The target was an HNH nuclease domain-containing protein.

Target sequence: MDAALTRLVWQRAKGCCEYCQTPQAADEIAFQIDHVMARKHGGPTTVDNLCLSCFHCNSSKGSDIATLAPRTRRLVPLFNPRRQEWPRHFRWEGAYQVGRTQIGDATIVLLKINDPFRVDLRETLIEEGVFPPV

Starting minibinder: MEDLEIIKDLLKLYLDSPDVTVSNKFQLQQIFYQIRKIKHKMSVSDSPENKKKIKKDSKKLDKLLDKYFKENPNELNKKIKKEAKKAIKKLLKQ

Predicted complex (target, then binder):
Amino acid sequence: MDAALTRLVWQRAKGCCEYCQTPQAADEIAFQIDHVMARKHGGPTTVDNLCLSCFHCNSSKGSDIATLAPRTRRLVPLFNPRRQEWPRHFRWEGAYQVGRTQIGDATIVLLKINDPFRVDLRETLIEEGVFPPV
Amino acid sequence: MEDLEIIKDLLKLYLDSPDVTVSNKFQLQQIFYQIRKIKHKMSVSDSPENKKKIKKDSKKLDKLLDKYFKENPNELNKKIKKEAKKAIKKLLKQ
Repeated sequence: MDAALTRLVWQRAKGCCEYCQTPQAADEIAFQIDHVMARKHGGPTTVDNLCLSCFHCNSSKGSDIATLAPRTRRLVPLFNPRRQEWPRHFRWEGAYQVGRTQIGDATIVLLKINDPFRVDLRETLIEEGVFPPV
Repeated sequence: MEDLEIIKDLLKLYLDSPDVTVSNKFQLQQIFYQIRKIKHKMSVSDSPENKKKIKKDSKKLDKLLDKYFKENPNELNKKIKKEAKKAIKKLLKQ
């Protein structure tokens, strides 16, 4: 992947994970440019299918594009940062990411966004005055 | 306080190792987050209540480090473990 595309993805994300909004500056493990639809499913390497994700969200998502919504058990797509607006699906309640939709809820569960150590980090960042990002 | 930063930096060297696994990265992430939490609390107050919280967090860090070193025995980690135990001992005596 060329350097211009890499810079665009990072700049577009403002250096934050596009799923959980954790800033790269808060994490010692480098964030990755991820395919929203994995290459093994035919996902292209283009600006419309790339996002910035933290290590945990990237690892938890793998190649998944859909999962079961927690309450309804219906198959729903994961949040897509290239086609969907983050605030329509999520909000912050303190250090907890809370879903507004079944897609938001399912994404939070699959990506383990509210695992206790991740919540602990965000609590620390809030106390430092650097979270949530703008 | 400086000791925690040195331990963090030494563990970061392992992140660039070809031997590092997804599981190792997950363990190290938890350790780095816990260190950040302790350092922040140490910077904001000297109150007895805050010192008690720091002690609790230091015991959790000790457990995370013990698990990491048990699962990842190597010569570098033996030295890092020695320094980490010294730092934890200091934190628990406060």

All structures and outcomes here were computed from predictions of the binding interface, not measured.

The first mutant changed the binder's Lys8 to Asn, Arg36 to Asn and Lys37 to Ser. It ranked far below the starting design, which remained the reference, and the model could not place it reliably. The original residues had formed salt bridges with the target's Glu28, Glu128 and Asp120, respectively. Short, neutral replacements presumably left these acids without partners, though the individual effects could not be separated.

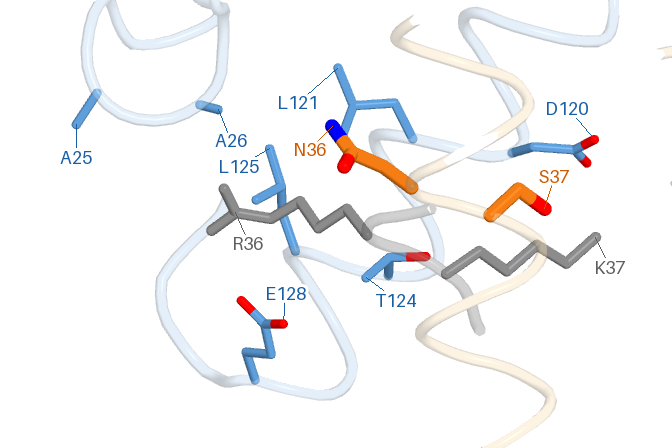
Arg36 to Asn and Lys37 to Ser near target Asp120 and Glu128, with old side chains gray, new ones orange and target residues blue. These views use one predicted model apiece and draw its polar contacts as dashes; only those that persist from model to model count as bonds in the text.

Changing Gln29 to Phe and Tyr33 to Phe made binding less likely, by the model. Both original side chains had hydrogen-bonded to the target's Asp27. The new rings still lay against it, and binder Phe29 also reached target His56 and Leu121, but neither could donate a hydrogen bond. Extra packing apparently did not repay the carboxylate's loss of polar partners.

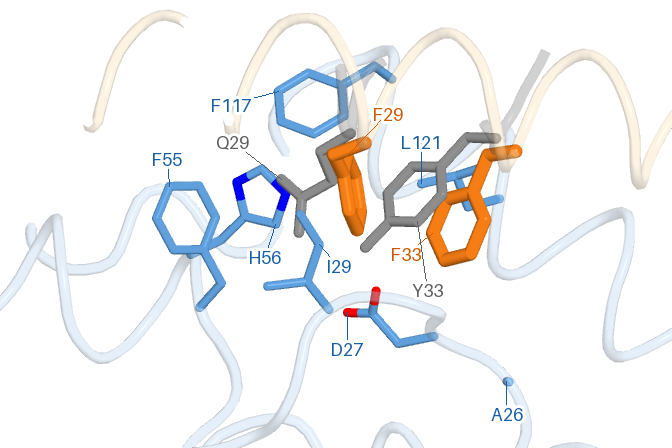
Gln29 to Phe and Tyr33 to Phe, with target Asp27, His56, Phe117 and Leu121.

Arg36 to Tyr left the ranking essentially unchanged. Arginine had touched target Leu125 and paired with Glu128. Tyrosine hydrogen-bonded to that glutamate and spread across the target's Ala26, Leu121, Thr124 and Leu125. Broader packing seemed to offset the lost salt bridge, and the reference was retained.

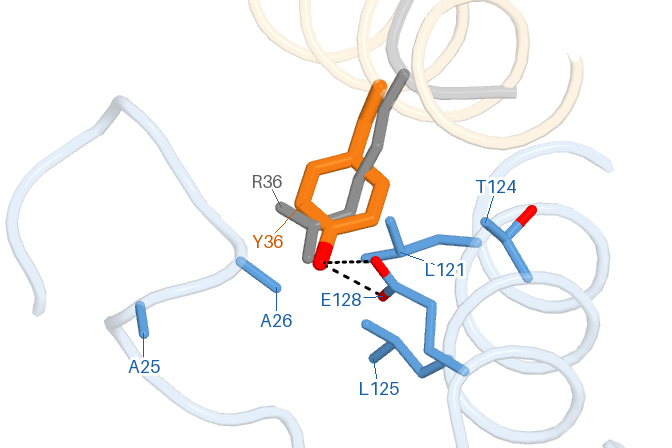
Arg36 to Tyr among target Ala26, Leu121, Thr124, Leu125 and Glu128.

A mutant combining Val22 to Ser, Phe26 to Trp and Tyr33 to His ranked lower. Binder position 22 stayed at the fringe, while the tryptophan touched target Phe55 as well as His56. The histidine hydrogen-bonded to target Asp120 in place of Asp27, and binder Lys12 lost its salt bridge to target Glu28. Weaker engagement of this acidic loop was a plausible cause.

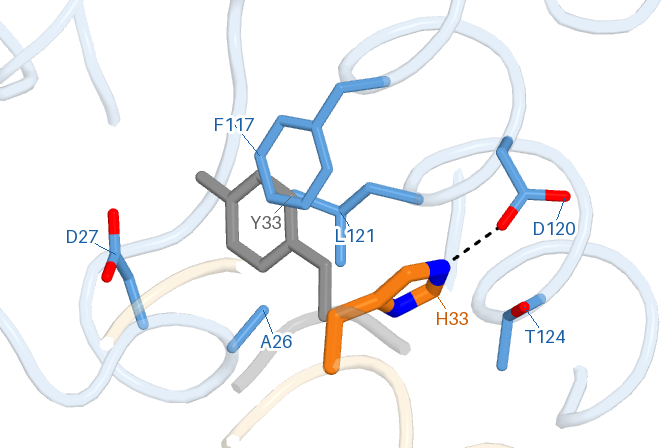
Tyr33 to His, with target Asp27, Phe117, Asp120 and Leu121.

With Phe32 to Arg, the design ranked far lower and had no dependable predicted pose. The phenylalanine had rested against target Glu28. Although arginine might seem a natural partner for glutamate, an acidic side chain also has nonpolar carbons, and this site appeared to need a ring packed against it more than an opposite charge.

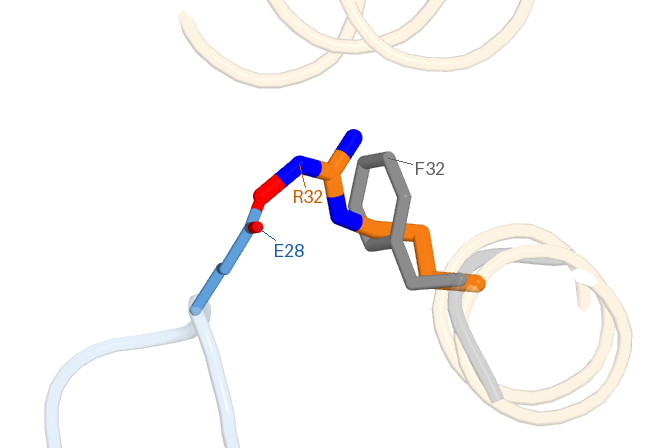
Phe32 to Arg beside target Glu28.

Lys25 to Met together with Arg36 to Tyr ranked higher and became the reference. Lysine had touched only Phe55 on the target, whereas the nonpolar methionine also reached Ile29. The tyrosine repeated its broad packing and its hydrogen bond to target Glu128. Since that mutation alone had been neutral, the gain probably came from methionine, by itself or in cooperation with the tyrosine.

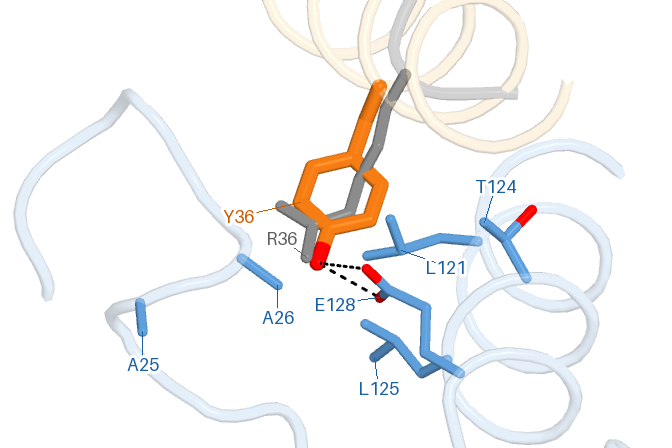
Arg36 to Tyr facing target Ala26, Leu121, Leu125 and Glu128.

The combination of Lys12 to Arg, Asn24 to Glu and His40 to Arg fell below this new reference. Binder Arg12 kept the salt bridge to target Glu28, and position 24 stayed off the interface. Binder Arg40 paired with target Glu128 but gave up histidine's hydrogen bond to Glu127. The binder's Met25 and Phe32 also lost touch with target Ile29, suggesting that a new salt bridge did not compensate for a poorer overall fit.

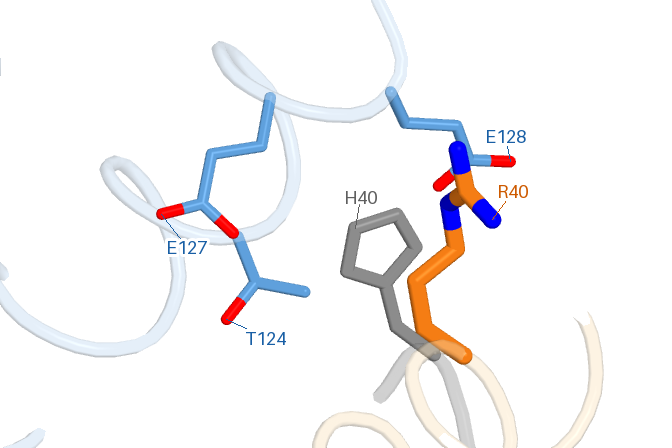
His40 to Arg near target Thr124, Glu127 and Glu128.

Asn24 to Asp, Gln30 to Lys and Ile38 to Val made the design more likely to bind, by the model, and all three were carried forward. Binder position 30 lay against target Phe117 before and after, while the other two had no lasting contact with the target. The contacts neither explained the gain nor singled out a mutation.

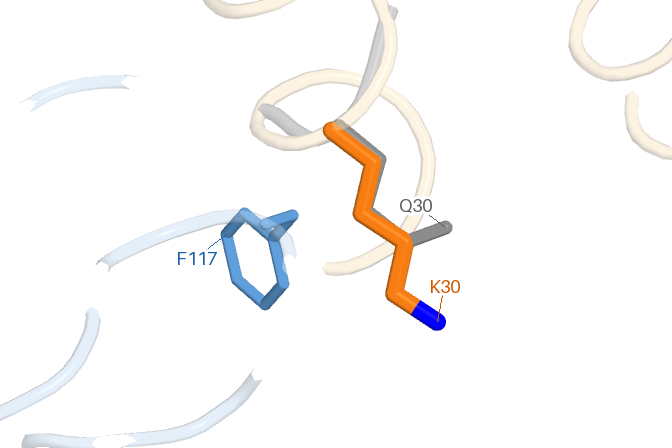
Gln30 to Lys beside target Phe117.

Lys8 to Arg ranked about level with the reference and was not kept. Arginine still leaned on target Glu28 but lacked lysine's salt bridge. That bridge seemed dispensable, perhaps because binder Lys12 could pair with the same glutamate.

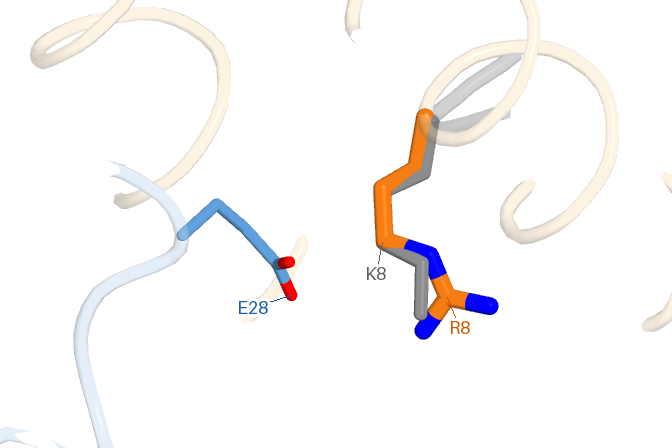
Lys8 to Arg next to target Glu28.

The mutation Leu15 to Ala lowered the ranking. Leucine had reached from the binder's first helix to target Ile29, while alanine made no sustained contact. Its methyl group was probably too short to cover this hydrophobic residue in an otherwise acidic loop.

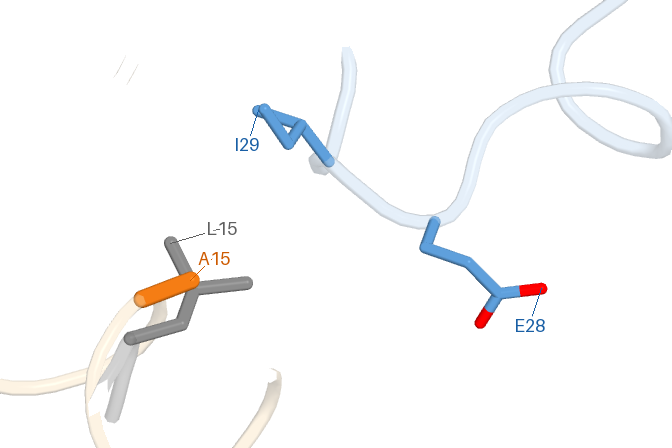
Leu15 to Ala, with target Glu28 and Ile29.

A mutant carrying Met25 to Lys, Lys30 to Arg and Lys60 to Glu was predicted to be less likely to bind. The restored lysine lost contact with target Ile29, while the arginine stayed against target Phe117. Charge reversal at binder position 60 removed a salt bridge to target Asp120. Either loss could have contributed, and the first agreed with the earlier preference for methionine.

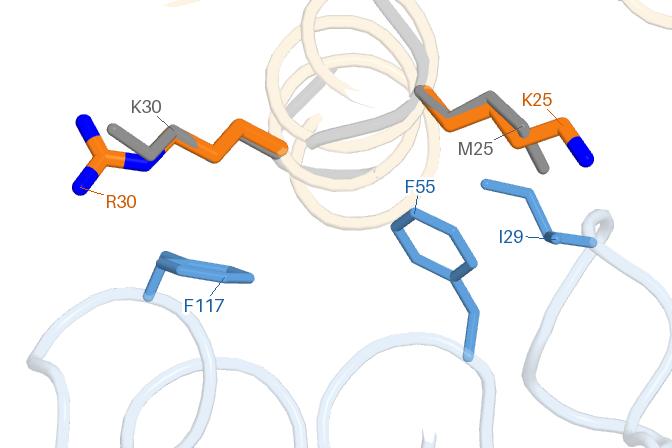
Met25 to Lys and Lys30 to Arg, with target Ile29, Phe55 and Phe117.

Pairing Phe32 to Lys with Tyr36 to Trp sent the design far down the ranking, leaving its placement uncertain. In the reference, the phenylalanine covered target Glu28 and Ile29, and the tyrosine fitted against the target helix from Leu121 to Glu128. Tryptophan may have been too bulky, but the earlier arginine result suggested that a charged residue at binder position 32 could have been enough.

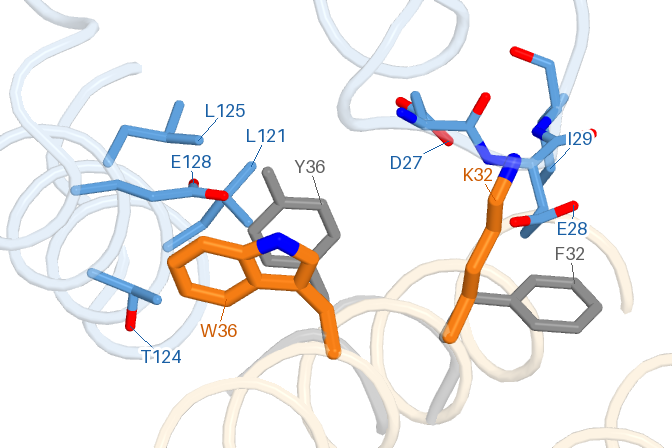
Phe32 to Lys and Tyr36 to Trp, overlaid on the reference pose near target Glu28, Ile29, Leu125 and Glu128.

Lys8 to Arg, Val22 to Tyr and Phe32 to Lys together ranked far lower, with no trustworthy complex predicted. The first mutation had been neutral alone, and the valine had only grazed target Phe55 and Ser59. Suspicion again fell on the loss of the ring over target Glu28 and Ile29, although crowding by the new tyrosine could not be excluded.

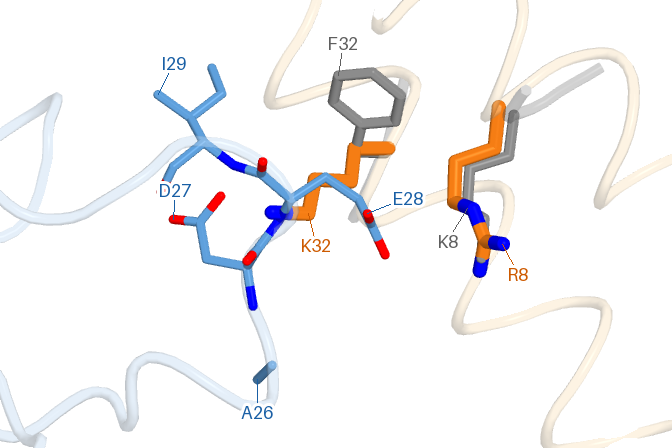
Phe32 to Lys and Lys8 to Arg, overlaid on the reference pose near target Asp27, Glu28 and Ile29.

Gln29 to Tyr made binding far less likely, by the model, which settled on no clear pose. In the reference, glutamine hydrogen-bonded to target Asp27 and His56 while touching Ile29 and Phe117. A large, rigid ring probably could not reproduce the slender amide's bonding geometry, even with a hydroxyl. Phenylalanine here had also been part of a lower-ranked mutant.

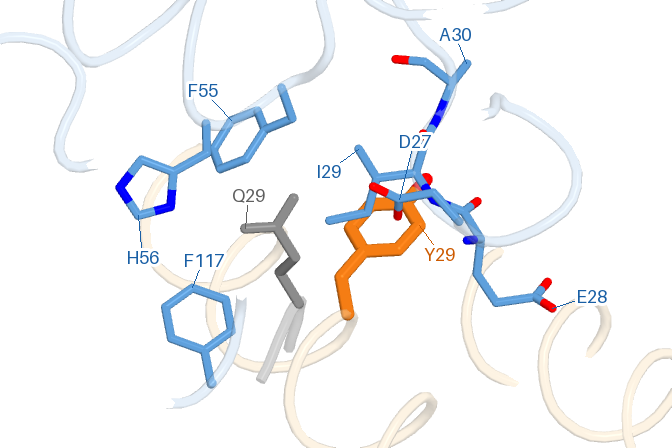
Gln29 to Tyr, overlaid on the reference pose among target Asp27, Ile29, His56 and Phe117.

The mutant Asp9 to Asn ranked higher and took over as the reference. Neither side chain held a contact with the target, so the interface offered no direct explanation. Removing a negative charge near the binder's Lys8 and Lys12 might have favored their approach to target Glu28, but this was conjecture.

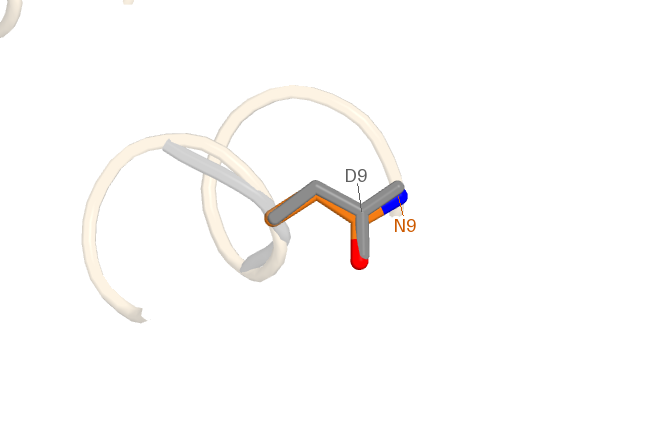
Asp9 to Asn on the binder, with no target residue near enough to draw.

Changing Val22 to Ser, His40 to Tyr and Leu64 to Lys gave a much lower rank and no reliable pose. The valine had been peripheral, but the histidine had hydrogen-bonded to target Glu127, and the leucine had sat against target Phe117. A larger ring at the former site or a charge at the latter could each have spoiled the fit.

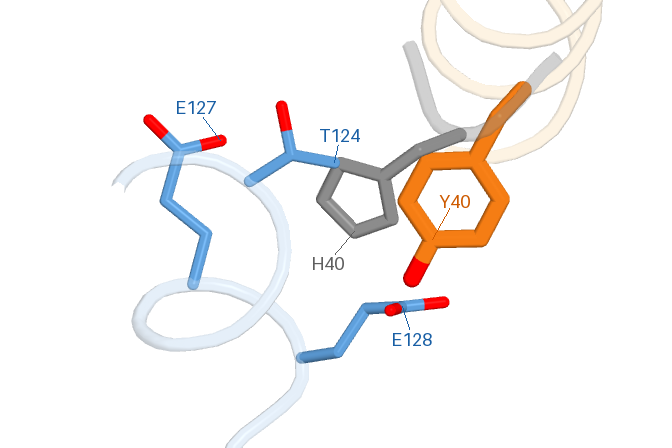
His40 to Tyr, overlaid on the reference pose near target Thr124, Glu127 and Glu128.

With Lys8 to His, Tyr33 to Val and Lys37 to Tyr, the design ranked far below the reference and could not be positioned with confidence. The lysines had paired with target Glu28 and Asp120. The original tyrosine had hydrogen-bonded to target Asp27 and touched Arg118 and Leu121, a reach that valine lacks. Withdrawing partners from three acids at once probably contributed to the drop.

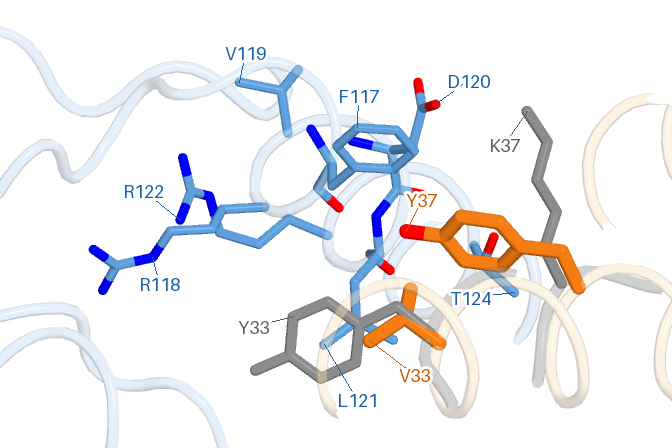
Tyr33 to Val and Lys37 to Tyr, overlaid on the reference pose near target Arg118, Asp120 and Leu121.

The best design overall carried Asp9 to Asn, Asn24 to Asp, Lys25 to Met, Gln30 to Lys, Arg36 to Tyr and Ile38 to Val. It ranked far above the start, and its interface was predicted with confidence.

Final sequence: MEDLEIIKNLLKLYLDSPDVTVSDMFQLQKIFYQIYKVKHKMSVSDSPENKKKIKKDSKKLDKLLDKYFKENPNELNKKIKKEAKKAIKKLLKQ

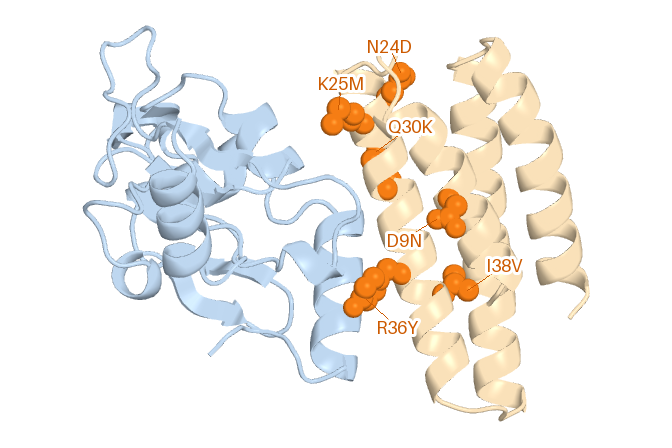
The final complex, with the target pale blue, the binder pale orange and side chains differing from the start as orange spheres.

The predictions favored a binder whose second helix met both the target's Asp27 to Ile29 loop and its Phe117 to Glu128 helix. At the loop, they preferred hydrogen-bond donors, binder Gln29 and Tyr33, for target Asp27, and nonpolar side chains, binder Leu15, Met25 and Phe32, around target Ile29, with lysine nearby for target Glu28. Along the target helix, the favored design set binder Tyr36 against target Leu125 and Glu128, where arginine had done about as well, and binder His40 against target Glu127. It also kept binder Lys37 and Lys60 for target Asp120 and binder Leu64 for target Phe117, although these, like Tyr33 and His40, were changed only in combinations.

The clearest things to avoid, by the model, were a positive charge replacing the ring at binder position 32, an aromatic residue at 29 and a very short side chain at 15. Mutants that stripped several polar partners from the target's acids were also disfavored, even when they added packing.